The target is an HNH nuclease domain-containing protein.

Target sequence: MNLSNEFHPAAKPVKARKDKLKPRVREKKPKKRKGKAQTYKGRVIPSRKVRGSVSKREYTRMVEEFGSACLVCGSTYNIEAHHVRFRSQGGRGKWRNLAPLCKIHHQLAHQDRDFADWLRKEREVRYGPWYWADEYDLFQAGLIPNTTKEAFEKFMREEERRAQMVRDRPGGDIAGRREIGDCGDNGE

Starting minibinder: QSPEARRQIREVERLARELKEKNPAIFRRYEPLIDFSLEKLRKTKNPRKRKILFQAYREYLQNLISQ

Computed backbone of the complex, before any changes:
């Protein structure tokens, strides 16, 4: 018969089919932490692996926003979604942190810090400093009131608007009549 | 700076001027990225690495101009 009939302490039904079942007054026993799932202010924080993974929805949105060709060279061959902020550094699988790159430029982004930093600067210019984040990052930083998609997207739209705003710089429009050929002075 | 580095820097500067003329709003939005790119070209001593970076910066700016 079933050889897994042996008693094991891990036999607890942690994976009850909760998706189809309305939440009831079932005991929510404290679960042993397996891997990196955590709680913060009563909310379950998904593992780093899950938060870094690229869903079909996020990949599709990356393509809608940036096209299906390499952001750098325009090649349409073997395009991969690159995490602009690396997964290992907390970069999330959200489309604002994803760049469509051919294999050559994807490898370059991993091999050359200057190229990687340039891509990061490109995203900061588009979306502000939180381009790499998800709702849990923003919630833990106290920047949004909850982890809903609505709160997350509202914050990111506000950041995008701020990043894209064309305005006079403090004292900079007069001093900011810079020649583009000037040797890299910080013209902010 | 080598003569090759100077040519590469001038080409990025030329593309930045073209972008500024064609779309001043996009130029202002991306000016910090352009400045970052020029700084990297000036600081990169290895000519093979500098050429790879230059080609990426040029292509990106050309794409911005085409928008």

Every structure and outcome here is a computed prediction, with no experimental test behind it.

We begin with three replacements in the binder: Arg17 to Ser, Glu31 to Tyr and Ile52 to Leu. This variant ranks worse than the starting design, our template. On helix 2, Tyr31 gains a contact with target Ile174, while position 17 on helix 1 stays marginal. On helix 3, Ile52 rests against target Leu108 and leucine does not, so the branching of that side chain may matter.

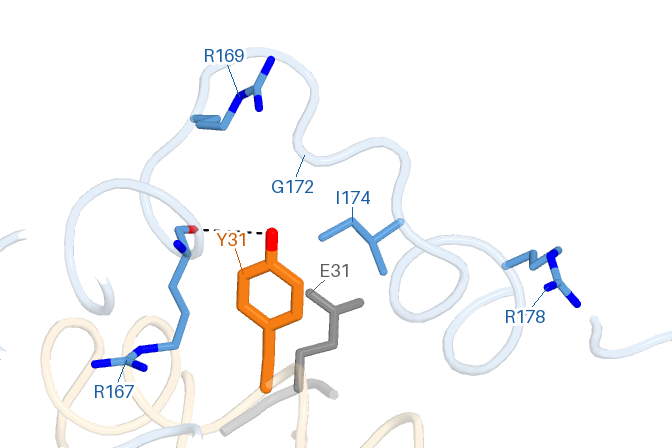
Glu31 to Tyr near target Arg167, Ile174 and Arg178, with the old side chain gray, the new one orange and target residues blue. The close-ups each come from a single predicted structure, whose polar contacts are dashed; the text counts only contacts that most of the models share.

Next come Glu13 to Asn and Glu59 to Lys, and the variant falls far behind in the prediction. Position 13, on helix 1, only grazes the target either way. On helix 3, Lys59 lies against target Val72 and Cys73 just as glutamate does. The charge reversal is a suspect, but the contacts don't explain the drop.

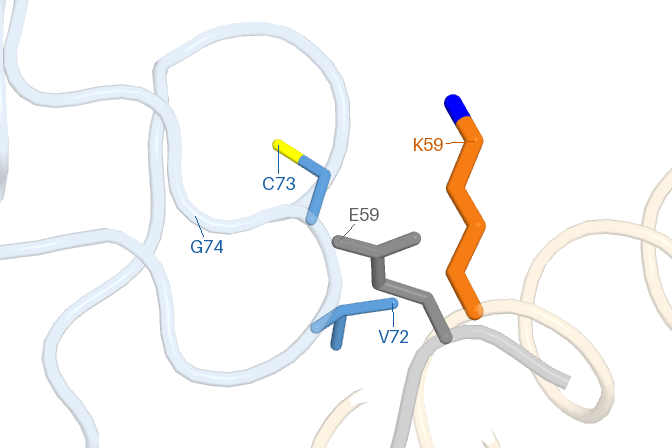
Glu59 to Lys beside target Val72, Cys73 and Gly74.

What about Glu13 to Tyr, Lys20 to Phe and Glu59 to Met? This ranks far worse too. Neither new ring on helix 1 finds a lasting partner, and Met59 keeps target Val72 and Cys73 as the binder shifts. Both variants at position 59 remove a carboxylate, which hints that covering these residues is only part of the glutamate's job.

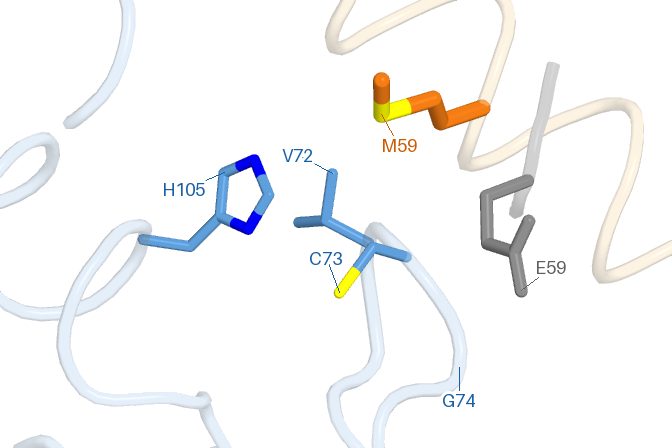
Glu59 to Met with target Val72, Cys73 and His105.

Combining Phe36 to Met, Ala56 to Leu and Tyr57 to Phe puts the design far behind. Met36 on helix 2 still covers target Asp117, Trp118 and Lys121, and Phe57 on helix 3 still meets that tryptophan. Leu56 reaches target Val72 as well as Phe115, but the binder moves and its Leu53 leaves that phenylalanine. Extra bulk at position 56 may be nudging the helix out of place.

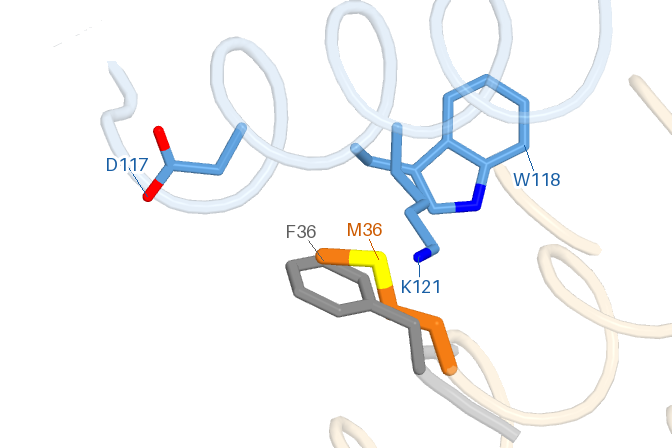
Phe36 to Met against target Asp117, Trp118 and Lys121.

Now take Ala16 to Gly with Lys49 to Arg. The variant ranks better and becomes the template, carrying both replacements forward. On helix 3, Lys49 forms a salt bridge with target Asp114, whereas arginine, with its broad guanidinium group, bridges both target Asp112 and Asp114. The binder also resettles, taking its Arg29 away from the like charge of target Arg126. Position 16 has no stable contact, so Arg49 is the likelier contributor, though it is not tested alone.

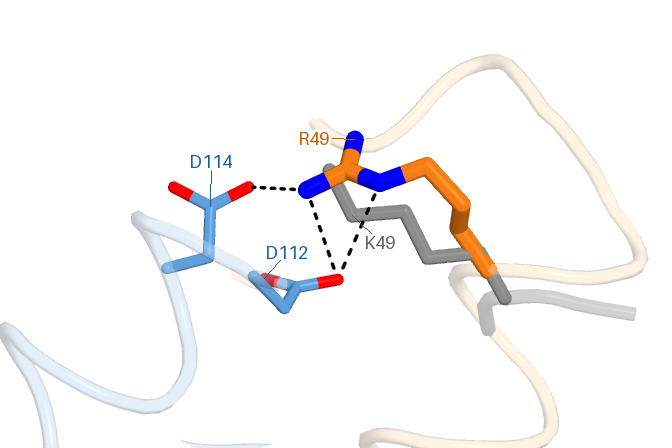
Lys49 to Arg with target Asp112 and Asp114.

With Arg28 to His and Ala56 to Met, the design ranks far worse than this new template. Position 28, on helix 2, gives up only a faint contact with target Arg167. Met56 adds target Val72, but the binder shifts, its Ile52 losing target Leu108 and its Tyr60 losing target Leu71. Again a larger residue at 56 accompanies lost packing nearby, suggesting a space best suited to alanine.

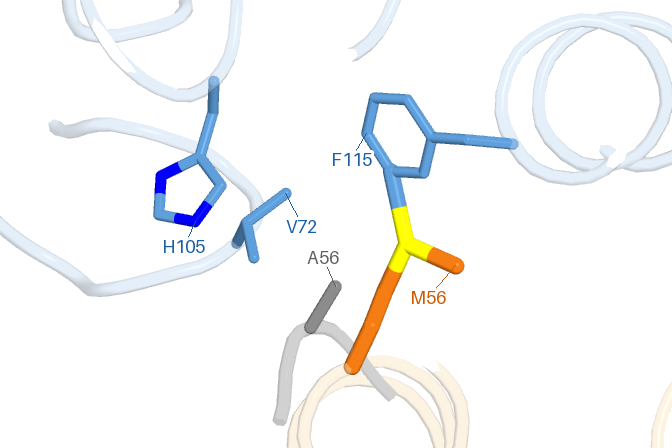
Ala56 to Met among target Val72, His105 and Phe115.

Arg28 to Tyr together with Arg29 to Phe comes out behind. Tyr28 has no settled partner. Phe29 lies against target Val125, Arg126 and Gln164, but gives up the salt bridge that Arg29 makes to target Glu160 in the template. The new packing apparently fails to compensate for the other changes.

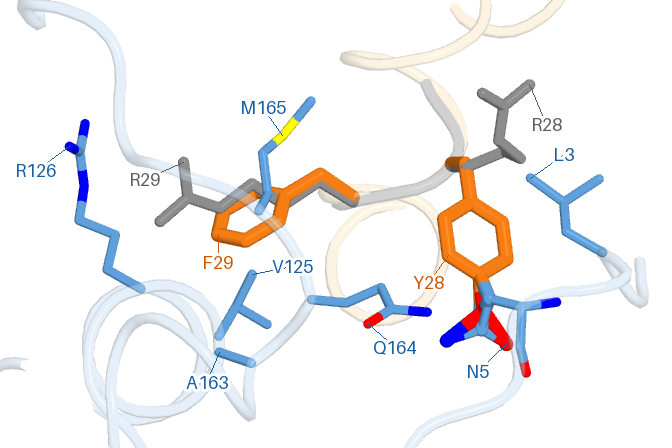
Arg29 to Phe and Arg28 to Tyr near target Val125, Arg126 and Gln164, with the old binder overlaid on the new pose.

The next variant has Phe36 to Met, Tyr57 to Phe and Tyr60 to Val, and it ranks far worse. Positions 36 and 57 keep their partners. Tyr60, on helix 3, spans target Leu71, Trp118 and Glu122, hydrogen-bonds to that glutamate, and makes a backbone hydrogen bond with target Val72. Valine, short and without a hydroxyl, retains only the tryptophan. That looks like the main cost, although the binder's Arg29 also loses its salt bridge.

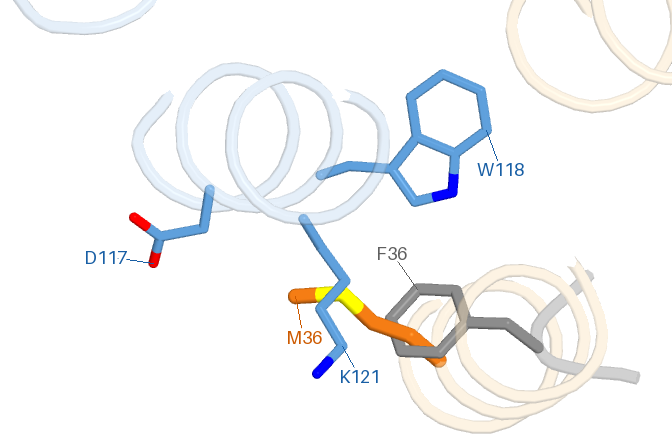
Phe36 to Met beside target Asp117, Trp118 and Lys121.

Suppose we change Tyr57 to Leu and Asn63 to Leu. The prediction puts this far behind. Near the end of helix 3, Asn63 hydrogen-bonds to the backbone of target Val72, which a leucine side chain cannot do. Leu57 still meets target Trp118, but the binder's Leu53 moves onto that tryptophan and off target Asp114 and Phe115. Both the lost bond and the rearrangement could contribute.

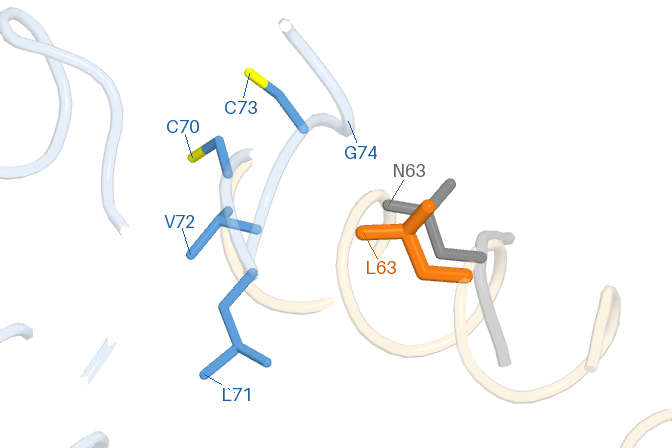
Asn63 to Leu by the target loop from Cys70 to Gly74.

Tyr60 to Ala with Asn63 to Arg also ranks far worse. The binder cannot be placed reliably, so we have no new contacts to read. Both original residues hydrogen-bond to target Val72, and alanine lacks the tyrosine's large packing surface, so the pair plausibly anchors this end of helix 3.

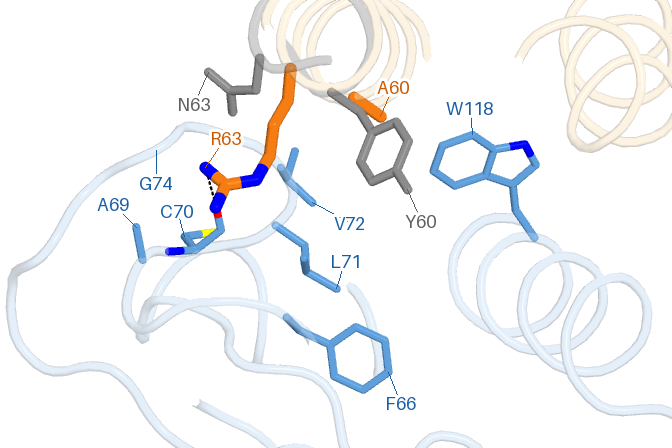
Tyr60 to Ala and Asn63 to Arg with target Leu71, Val72 and Trp118.

Moving to helix 2, we have Arg29 to Glu, Pro32 to Asp and Phe36 to Met. The variant lands far behind. Position 29 trades its salt bridge with target Glu160 for contact with target Arg167, Asp32 only brushes target Lys121, and Met36 keeps the old partners. The binder's Tyr30 also slips off target Val125. These contacts don't single out a cause.

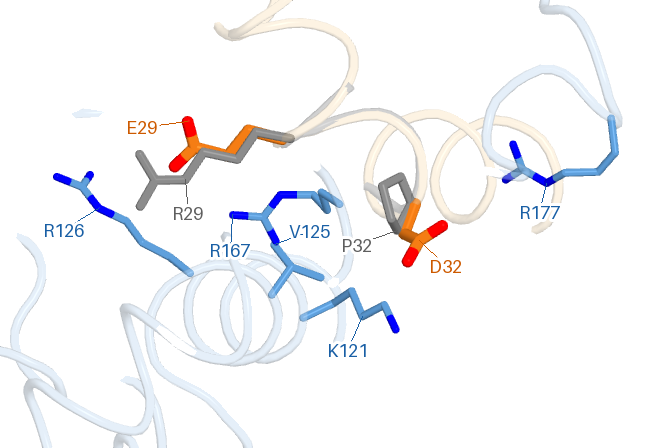
Arg29 to Glu and Pro32 to Asp near target Lys121, Val125 and Arg167, with the old binder overlaid on the new pose.

Another variant brings Arg28 to Tyr, Phe36 to Leu and Glu59 to Phe, and ranks far worse. Tyr28 again lacks a stable partner, and Leu36 keeps only target Lys121. Phe59 spreads over target Leu71, Val72 and Gly74 while leaving Cys73, and the binder's Arg29 loses its salt bridge. Like lysine and methionine, phenylalanine may be a poor substitute for the acid at 59.

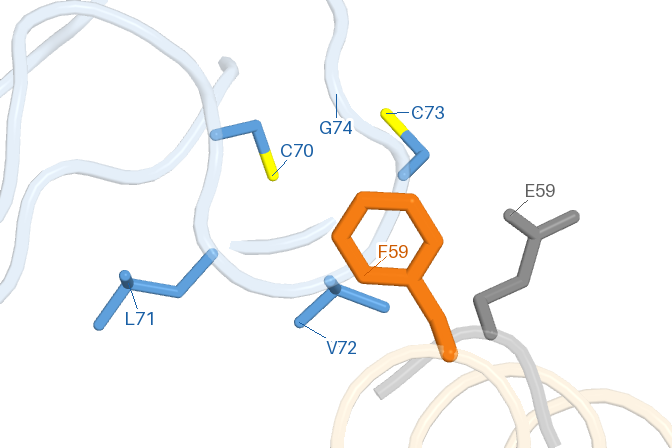
Glu59 to Phe along the target loop from Cys70 to Gly74.

Consider Leu53 to His, Tyr57 to Val and Asn63 to Phe, all on helix 3. Together they come out far behind. His53 keeps target Asp114 but loses Phe115, a ring that probably suits nonpolar leucine better. Val57 still reaches target Trp118, though with a smaller side chain, and Phe63 forfeits the hydrogen bond to target Val72.

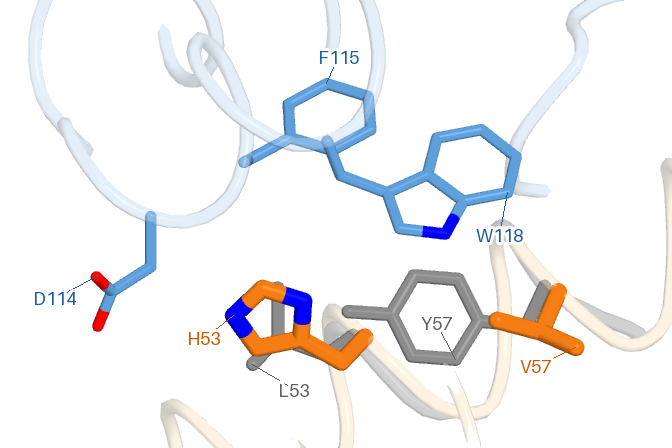
Leu53 to His and Tyr57 to Val by target Asp114, Phe115 and Trp118, with the old binder overlaid on the new pose.

When Lys40 to His joins Ala56 to Leu and Tyr57 to Asn, the design ranks far worse. No trustworthy arrangement of the complex emerges. Judging from the template, the variant may weaken the salt bridge from position 40 on helix 2 to target Asp114, crowd target Phe115 and strip aromatic packing from target Trp118.

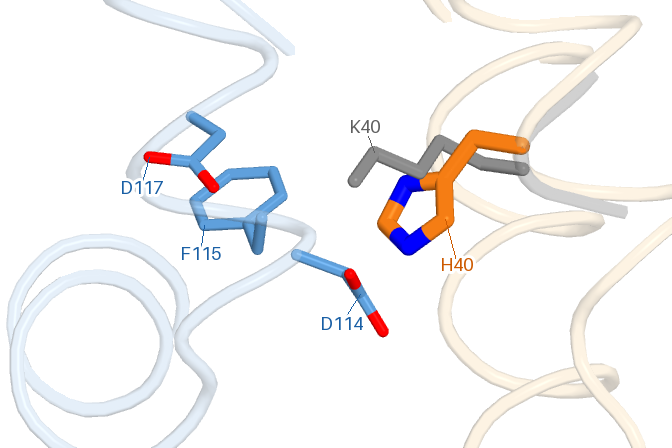
Lys40 to His near target Asp114, Phe115 and Asp117, with the variant overlaid on the template's pose.

Now we change Arg29 to Glu, Tyr30 to Lys and Phe36 to Asp. This variant comes out ahead, and all three replacements enter the template. Glu29 leaves target Glu160 for Arg167. Lys30 exchanges the tyrosine's packing with target Val125 and hydrogen bond to Arg126 for a salt bridge with target Glu122. Asp36 keeps only target Lys121, and the binder's Lys40 loses its salt bridge as the pose adjusts.

Each new side chain meets an opposite charge, which may outweigh those losses. Notice that Glu29 also appears in a variant that falls far behind, so its company seems to matter. We also learn that a ring at 36 is dispensable in this setting.

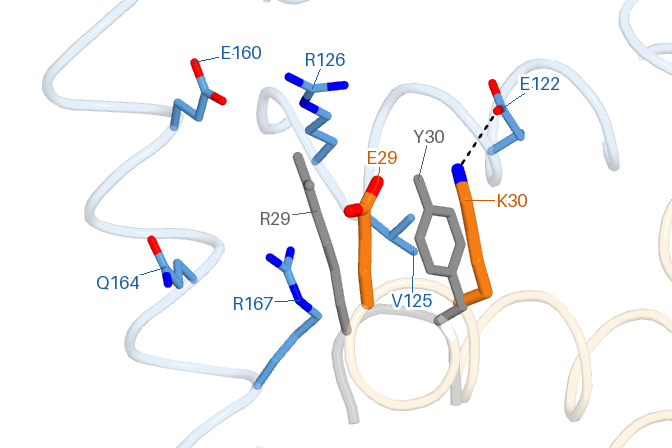
Arg29 to Glu and Tyr30 to Lys with target Glu122, Arg126, Glu160 and Arg167.

On this template, Ser37 to Phe, Lys40 to Ala and Asn63 to Ile rank far worse. The binder's placement is too uncertain to interpret. In the template, Ser37 on helix 2 hydrogen-bonds to target Trp118, Lys40 leans on target Asp114, and Asn63 now only skims the loop around target Val72. Phenylalanine cannot supply the serine's hydroxyl and may crowd the tryptophan.

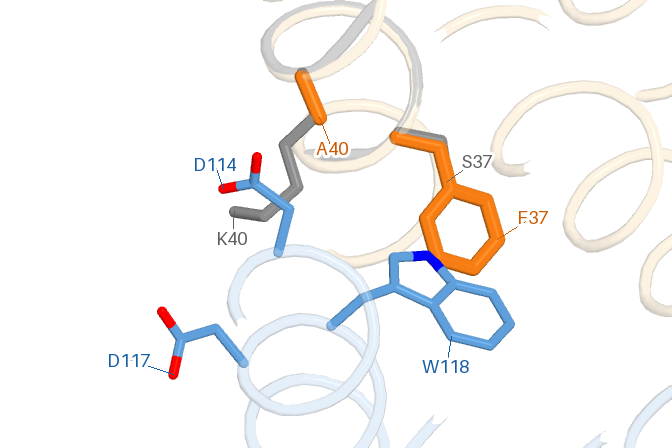
Lys40 to Ala and Ser37 to Phe near target Asp114, Asp117 and Trp118, with the variant overlaid on the template's pose.

Lys30 to Arg with Thr44 to Arg comes out about level, and the template stays. From a binder loop, Arg44 bridges target Asp112 and Asp114, where threonine hardly reaches, and the binder's Glu29 gains a salt bridge to target Arg167. However, position 30 loses target Glu122, Arg49 loses its bridge to target Asp114, and Ser37 loses its bond to target Trp118. Gains and losses seem to cancel, perhaps partly because Arg44 and Arg49 compete for the same acids.

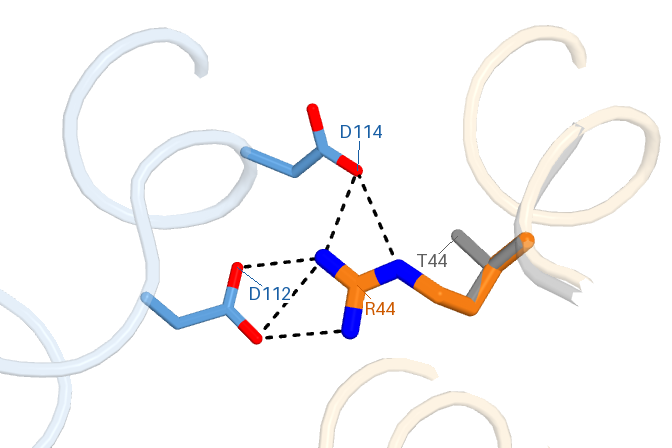
Thr44 to Arg with target Asp112 and Asp114, with the old binder overlaid on the new pose.

Then we have Glu29 to Ser, Ile52 to Trp and Asn63 to Thr, which leave the design far behind. Ser29 keeps only a glancing contact with target Val125 and Arg167, Trp52 still meets target Leu108, and Thr63 gains a hydrogen bond to the backbone of target Val72. The binder shifts, and the lost charge or added bulk may outweigh that bond.

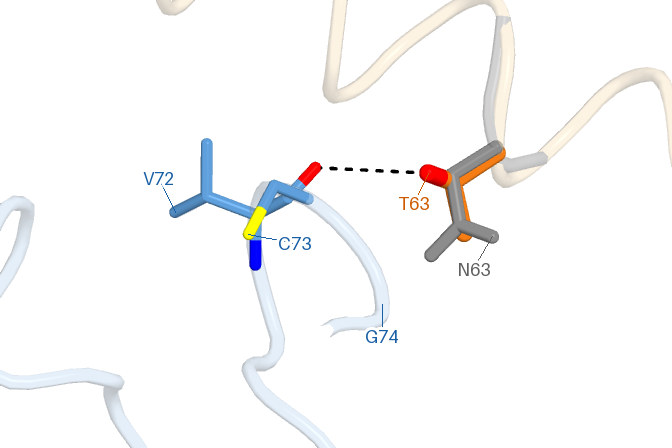
Asn63 to Thr by target Val72, Cys73 and Gly74, with the old binder overlaid on the new pose.

The best design overall therefore carries Ala16 to Gly, Arg29 to Glu, Tyr30 to Lys, Phe36 to Asp and Lys49 to Arg. It ranks far better than the start, and its interface is predicted with confidence.

Final sequence: QSPEARRQIREVERLGRELKEKNPAIFREKEPLIDDSLEKLRKTKNPRRRKILFQAYREYLQNLISQ

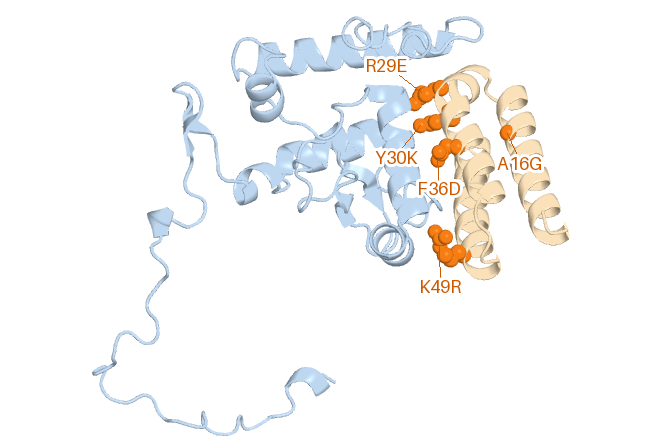
The final complex, with the target pale blue, the binder pale orange and side chains that differ from the start as orange spheres.

So what does this target want? The predictions favor a closely fitted core on helix 3: Ile52 against target Leu108, nonpolar Leu53 and small Ala56 against target Phe115, and aromatic Tyr57 and Tyr60 against target Trp118. Tyr60 also hydrogen-bonds to target Glu122 and Val72, while Glu59 covers target Val72 and Cys73 and hydrogen-bonds to target His105. From helix 2, Leu33 and the small, polar Ser37 meet the same tryptophan.

Around that core, they favor complementary charges: binder Arg49 and Lys43 at the target's acidic Asp112 and Asp114 patch, Lys30 at target Glu122, Arg28 at target Asp168, and the acids Glu29 and Asp36 by target Arg167 and Lys121. They disfavor variants that enlarge the binder's Ala56 or Ser37, shrink Tyr57 or Tyr60, or replace Ile52, Glu59 or Asn63, and another arginine at the acidic patch comes with no net gain. Since the replacements always come in groups, each of these preferences remains an inference.